The target is 2-amino-4-hydroxy-6-hydroxymethyldihydropteridine pyrophosphokinase, a folate biosynthesis enzyme, here from Gammaproteobacteria.

Target sequence: MAVEATVFVAAGSNLGDSLSYLKFGIESLHTASGCRVSRVSPWYRSTAIGPGRQNDYINGVIELSTTREPLPLLDLLQEVEAAAGRERGIRWGARTLDLDMLLYPGIEASNARLTLPHPRLMARNFVVYPLYDLAPALILPGDTPLARLRSELSDQGICRLEAEPGISFG

The site is mostly helical, including Ser20, Tyr21, Phe24, Glu27, Ser28, Glu79, Ala83 and Arg86, with Asp17 and Arg88 in loops. An 85-residue minibinder meets it with its first and third helices.

Starting binder: STLLRLRYNLLMDVLKNQARENGAQAVFAGARARVRAEFEGLLARFARDGPTSAEKKGFLRAANEAQDRFAERIEEYREEERRRQ

Co-folded model of the target and the binder:
Amino acid sequence: MAVEATVFVAAGSNLGDSLSYLKFGIESLHTASGCRVSRVSPWYRSTAIGPGRQNDYINGVIELSTTREPLPLLDLLQEVEAAAGRERGIRWGARTLDLDMLLYPGIEASNARLTLPHPRLMARNFVVYPLYDLAPALILPGDTPLARLRSELSDQGICRLEAEPGISFG
Amino acid sequence: STLLRLRYNLLMDVLKNQARENGAQAVFAGARARVRAEFEGLLARFARDGPTSAEKKGFLRAANEAQDRFAERIEEYREEERRRQ
């Protein structure tokens, strides 16, 4: 039996039908070879701040159980992202579906394709808050408790949505 | 093959939601039925014969194009409704 790794993936969408795209992402990861979704965090809405009226982001964290190594898993995430949407033009300004690997157990990596723990997203409240909802006792590389990262980030600009459409995985 | 089925499900959900959000479910029911028939036909063929890499890419491109065309028709419908107001 191959050993499964517990991996956390940040998921986001800011198009008007964001939940449909997020559901597609979750279902695609759950059915991919060597990968299954074990839990999904509550969704958070983030207020768009940029110029013009853009849709708010919907963000959450997906907990995966996988036998894929980090780079093959990244390939899967990118394949699912590509399948979800069209090329991003100036008018779109936004992503149909974003899937970003946050952490892979036992891996610190810095290379052209992958840096783990994810250096920018692990500093963002719309990632850290849903990640904490799933794994409040998580200790990051360097013995940094996730709880400390969360305590250093305000929840300004995000709103936790009520226990959202649970996609039941049996 | 499973990814293509899921992309198809996403396509049909988006079309349905756009029509519903614009009070236009009946107006676009025929267009959605034609999209469904086209893509279900492709999926049935791929279930028998497995898609090639080129066929997978073509399917995904066709799904994106169908979604874009439908969004254009929805926008035209919205413009017509605005002119009446």

All structures and outcomes here are computed predictions, untested by experiment. Every swap changes the binder, and each step is made on, and judged against, the best design so far, the incumbent.

## Step 1: Leu10 and Asn64

Leucine 10 to valine comes with asparagine 64 to aspartate. Leu10, in helix 1, rests against target Ser20, Tyr21 and Phe24; Asn64, in helix 3, meets target Arg86. The predicted effect is strongly negative, with no reliable placement of the binder. Valine may be too short, but either swap could be responsible.

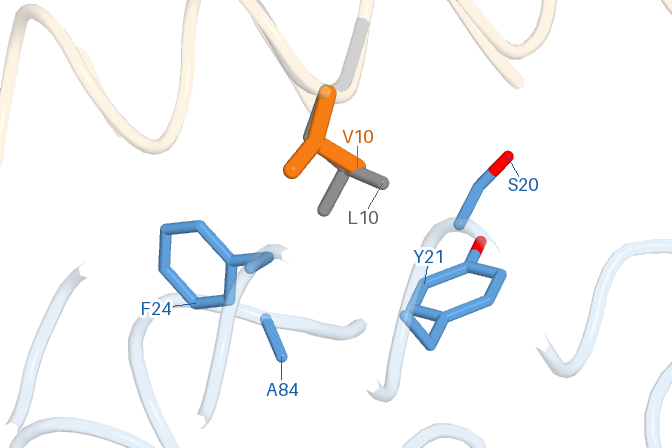
Leucine 10 to valine, overlaid on the earlier pose near Ser20, Tyr21 and Phe24, with the old side chain gray, the new orange and the target blue. The close-ups each come from a single predicted structure, whose polar contacts are dashed; the text counts only contacts that most of the models share.

## Step 2: Thr52

Threonine 52 to serine changes a loop residue with no steady target contact. The predicted effect is positive, and this becomes the incumbent. Serine makes no steady contact either, so the interface offers no explanation.

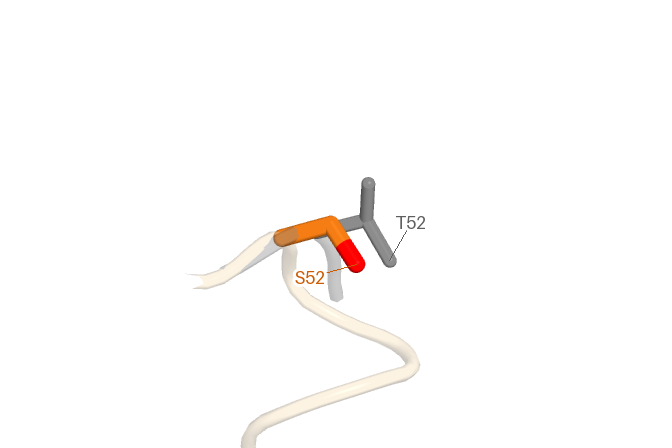
Threonine 52 to serine, with no target residue near enough to draw.

## Step 3: Val14 and Asn64

Valine 14 to tyrosine joins asparagine 64 to alanine. In the incumbent, Val14 touches target Asp17 and Tyr21, and Asn64 lies against target Arg88. Together they have a large negative predicted effect, leaving the binder's position uncertain. Tyrosine might crowd the site, though its contribution is not isolated.

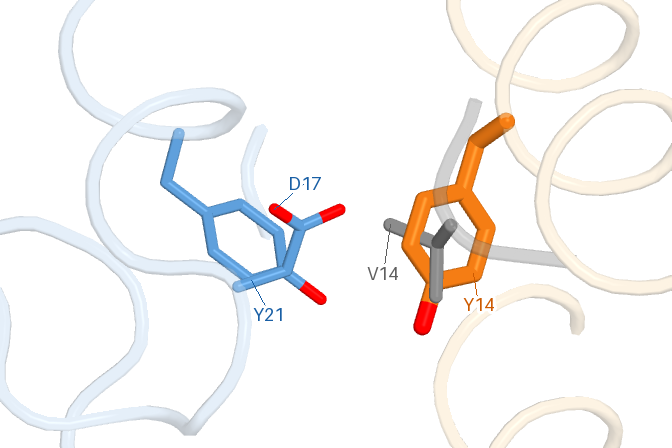
Valine 14 to tyrosine, beside target Asp17 and Tyr21.

## Step 4: Leu10 and Gln67

Leucine 10 to asparagine is paired with glutamine 67 to arginine. Both original residues reach target Tyr21, Leu10 by packing and Gln67 by a hydrogen bond. The prediction turns sharply negative, and no dependable pose emerges. Disturbing two partners of one tyrosine may be too much.

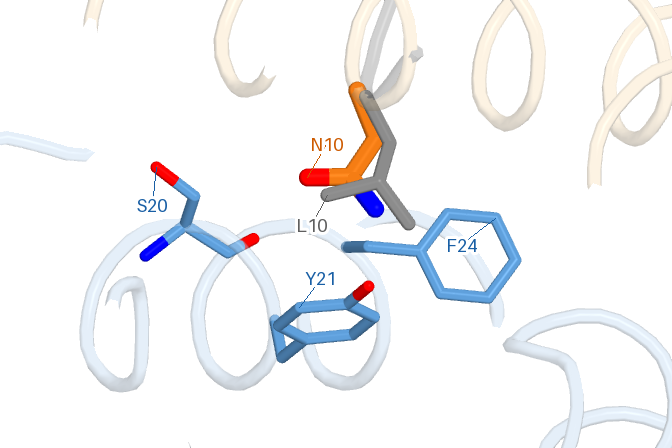
Leucine 10 to asparagine, overlaid on the earlier pose by target Ser20, Tyr21 and Phe24.

## Step 5: Arg7

Arginine 7 to methionine replaces a residue that leans on target Phe24 and hydrogen-bonds to the backbone of target Ala83. The predicted effect is heavily negative, without a trustworthy pose. Methionine is long and greasy but cannot donate that bond, which probably matters.

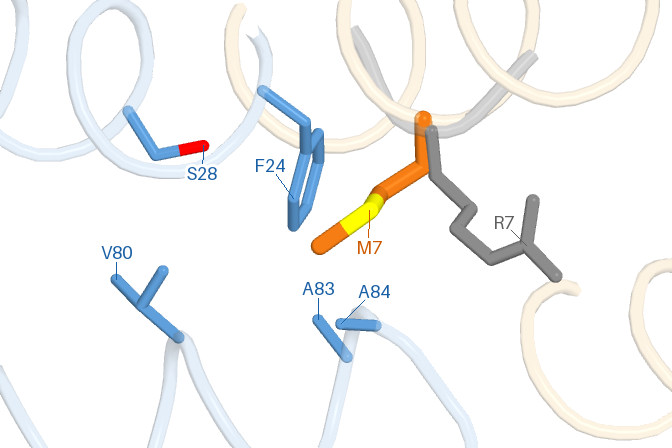
Arginine 7 to methionine, overlaid on the earlier pose near target Phe24 and Ala83.

## Step 6: Arg7

Arginine 7 to glutamate reverses the charge facing target Phe24 and Ala83. Again the predicted effect is strongly negative and the placement unresolved. Like methionine, glutamate has no donor for a backbone carbonyl, suggesting a shared cause.

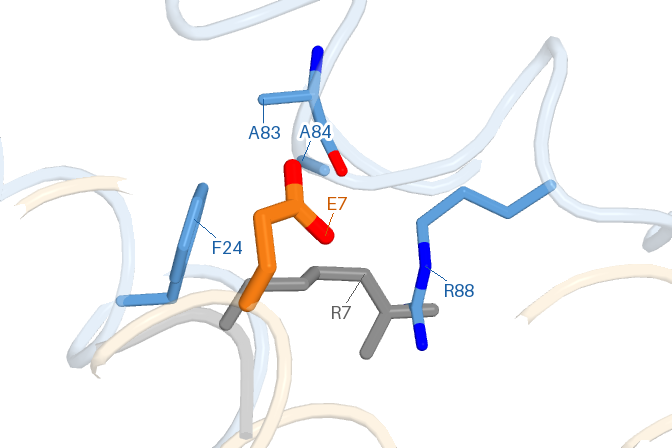
Arginine 7 to glutamate, with target Phe24, Ala83 and Arg88.

## Step 7: Asn64

Asparagine 64 to threonine alters the residue against target Arg88. This single swap has a large negative predicted effect, and the binder finds no convincing position. Asparagine's amide or its shape may matter more than its modest contact suggests.

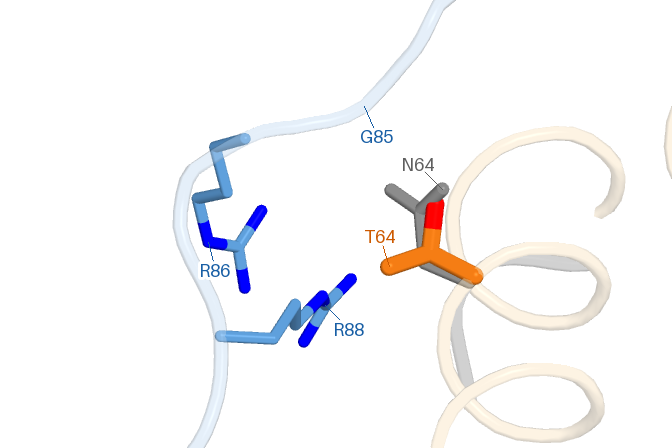
Asparagine 64 to threonine, overlaid on the earlier pose by target Gly85, Arg86 and Arg88.

## Step 8: Val14 and Leu15

Valine 14 to isoleucine accompanies leucine 15 to alanine. Val14 touches target Asp17 and Tyr21, while Leu15 has no steady target partner. The pair's predicted effect is positive, so both join Ser52 in the new incumbent.

Ile14 packs against Tyr21 alone, Ala15 stays off the target, and binder Arg7 stops resting on target Phe24. Isoleucine's extra carbon may suit the tyrosine ring, and alanine favors helices, but neither swap can claim the credit alone.

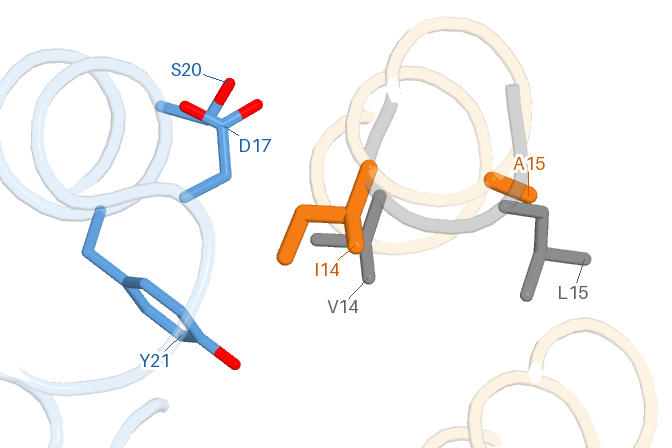
Valine 14 to isoleucine and leucine 15 to alanine, near target Asp17, Ser20 and Tyr21.

## Step 9: Glu21

Glutamate 21 to arginine flips a binder charge in helix 1 that makes no steady target contact. The result is a strongly negative prediction with no credible pose. The contacts do not explain it.

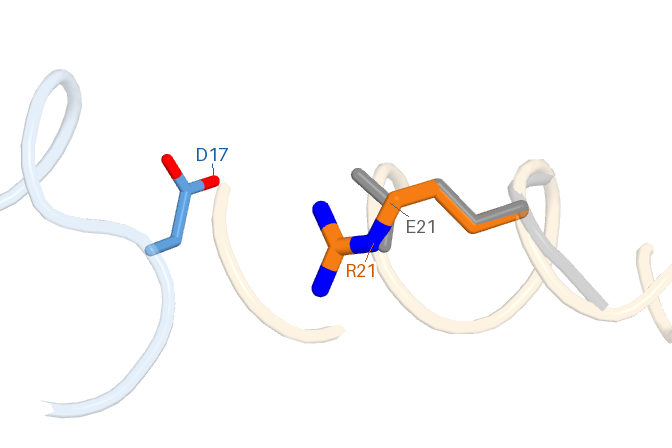
Glutamate 21 to arginine, overlaid on the earlier pose near target Asp17.

## Step 10: Ala31 and Asn64

Alanine 31 to glutamate is combined with asparagine 64 to aspartate. Ala31, in helix 2, has no steady target contact, and Asn64 now only grazes target Arg86. The predicted effect is markedly negative, and docking becomes uncertain. Both swaps add negative charge, but this step cannot separate them.

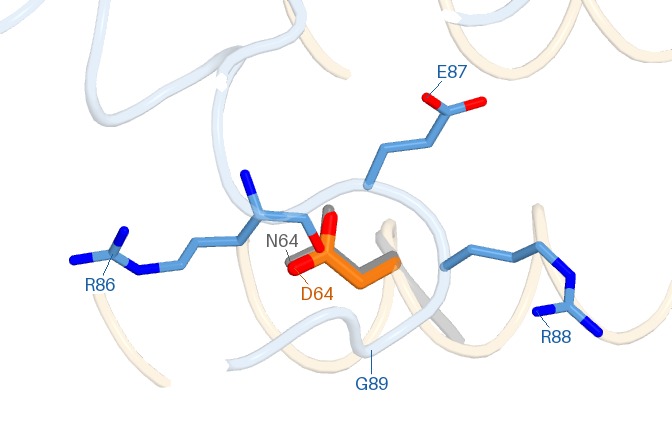
Asparagine 64 to aspartate, overlaid on the earlier pose by target Arg86, Glu87 and Arg88.

## Step 11: Asn64

Asparagine 64 to aspartate now comes alone, at the light contact with target Arg86. Its predicted effect is strongly negative.

Asp64 merely brushes target Gly85 and Arg88. Binder Arg7 regains target Phe24 but sits near the like charge of Arg88, and binder Asn17 loses its hydrogen bond to target Ser20. Nearby arginines do not guarantee that an acid will help. Since neutral threonine also fares badly, the missing amide is a likelier common cause than charge.

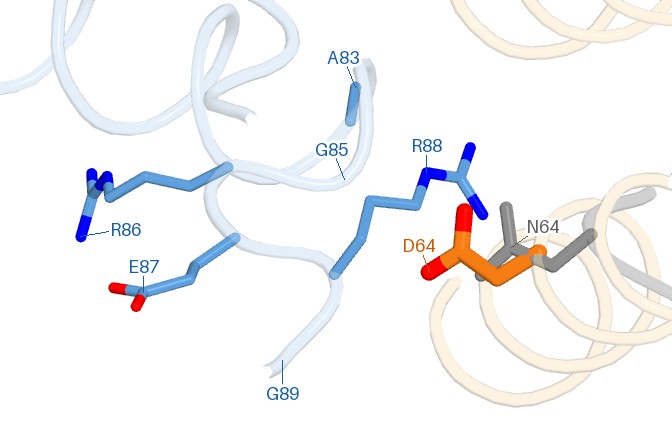
Asparagine 64 to aspartate, with target Gly85, Arg86 and Arg88.

## Step 12: Leu60 and Asn64

Leucine 60 to glutamine goes with asparagine 64 to glutamine. Leu60 covers target Ala83, and Asn64 skims target Arg86. A large negative predicted effect follows, with no settled pose. Polarity against Ala83, an overlong amide at 64, or both could account for it.

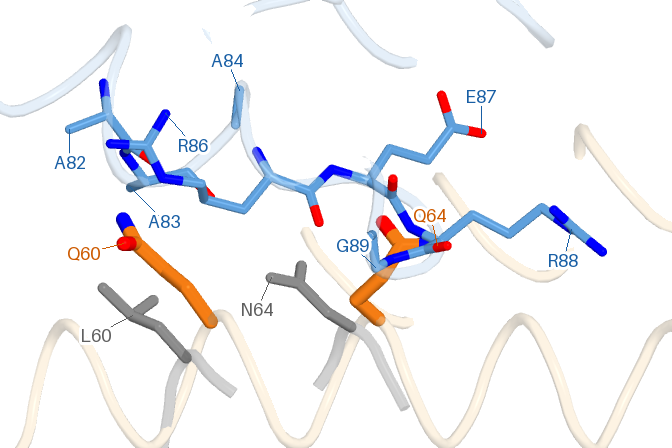
Leucine 60 and asparagine 64 to glutamine, overlaid on the earlier pose near target Ala83, Arg86 and Arg88.

## Step 13: Leu10 and Asn64

Leucine 10 to glutamate and asparagine 64 to serine replace the packing against target Ser20, Tyr21 and Phe24 and the slight touch on target Arg86. The prediction is deeply negative, and no firm placement results. Burying a charge among aromatic rings is usually costly, though serine may contribute.

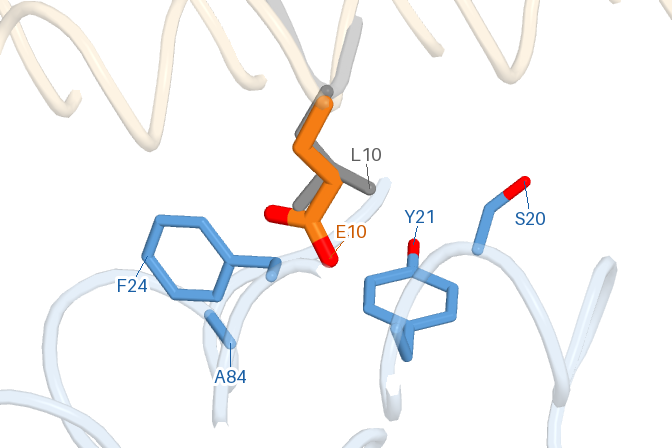
Leucine 10 to glutamate, overlaid on the earlier pose by target Ser20, Tyr21 and Phe24.

## Step 14: Leu10

Leucine 10 to alanine trims the side chain lying against target Ser20, Tyr21 and Phe24. The predicted effect is strongly negative.

The binder shifts. Ala10 keeps only Tyr21, through packing and a backbone hydrogen bond, and binder Asn17 lets go of Ser20. Leucine's nonpolar bulk probably holds the helix in register, consistent with the earlier swaps here.

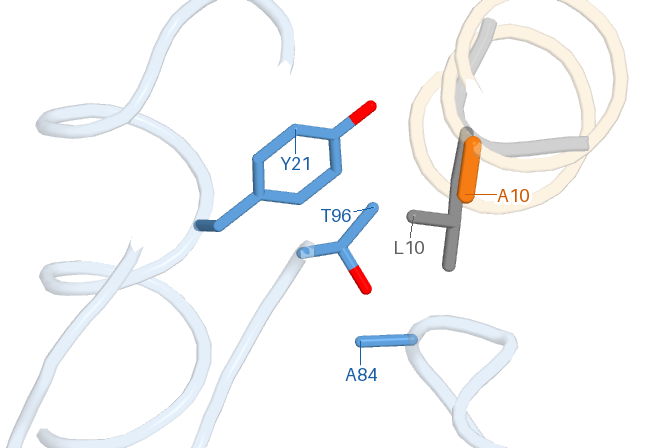
Leucine 10 to alanine, with the old binder overlaid on the new pose near target Tyr21, Ala84 and Thr96.

## Step 15: Leu10 and Gln67

Leucine 10 to threonine is made with glutamine 67 to isoleucine. Leu10 fills the patch by target Tyr21 and Phe24, and Gln67 hydrogen-bonds to that tyrosine. Their predicted effect is severely negative, with the pose in doubt. Threonine offers less nonpolar surface and isoleucine's side chain cannot hydrogen-bond; either might explain it.

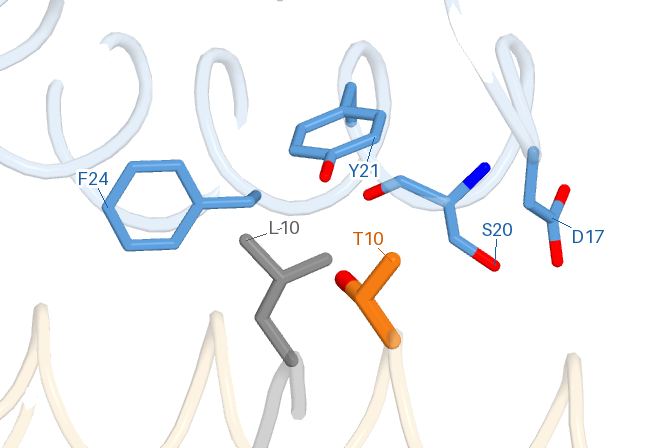
Leucine 10 to threonine, overlaid on the earlier pose by target Ser20, Tyr21 and Phe24.

## Step 16: Asn17 and Ala71

Asparagine 17 to aspartate comes with alanine 71 to arginine. Binder Asn17 hydrogen-bonds to target Asp17 and Ser20, while Ala71 has no steady target contact. The predicted effect is negative, and the incumbent stays.

The new aspartate loses both bonds and only grazes Ser20. Arg71 finds no steady partner, and binder Arg7 returns to target Phe24. Repulsion from the target's Asp17 is plausible, though the arginine swap may share responsibility.

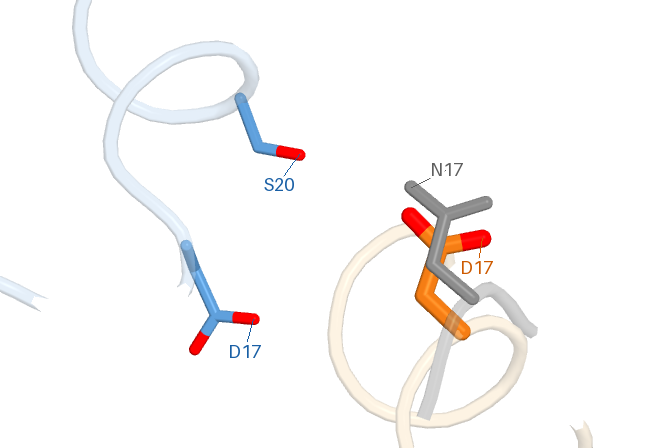
Asparagine 17 to aspartate, beside target Asp17 and Ser20.

## What the target wants

The best design comes from step 8 and carries threonine 52 to serine, valine 14 to isoleucine and leucine 15 to alanine. Its interface is confidently modelled, and the predicted effect relative to the start is strongly positive.

Final binder: STLLRLRYNLLMDIAKNQARENGAQAVFAGARARVRAEFEGLLARFARDGPSSAEKKGFLRAANEAQDRFAERIEEYREEERRRQ

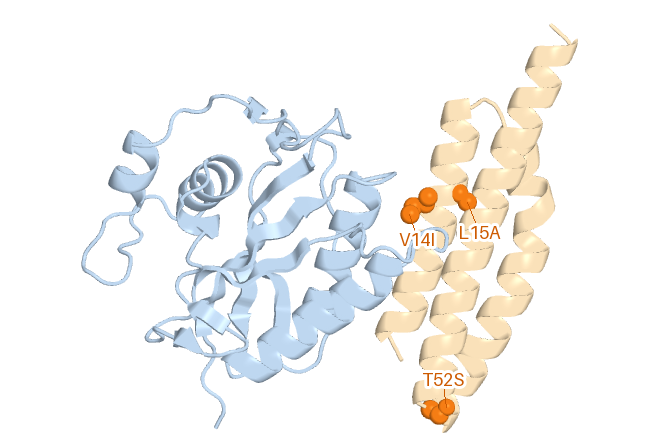
The final complex, target pale blue and binder pale orange, with side chains changed from the start as orange spheres.

The predictions favor a nonpolar stripe on binder helix 1: Leu10 against target Ser20, Tyr21 and Phe24, with Ile14 also on Tyr21. Binder Leu3 and Leu6, never varied, flank target Phe24, while binder Leu60 covers target Ala83.

Around these, they favor hydrogen-bonding side chains: binder Arg7 to the target's Ala83 backbone, Asn17 to its Asp17 and Ser20, and Gln67 to its Tyr21. The evidence for Leu60, Ile14, Asn17 and Gln67 comes only from paired swaps.

They argue against smaller or polar residues at binder position 10, losing the donor at 7, and probably an acid at 17. They also favor keeping binder Asn64 and Glu21, despite how little those residues touch the target.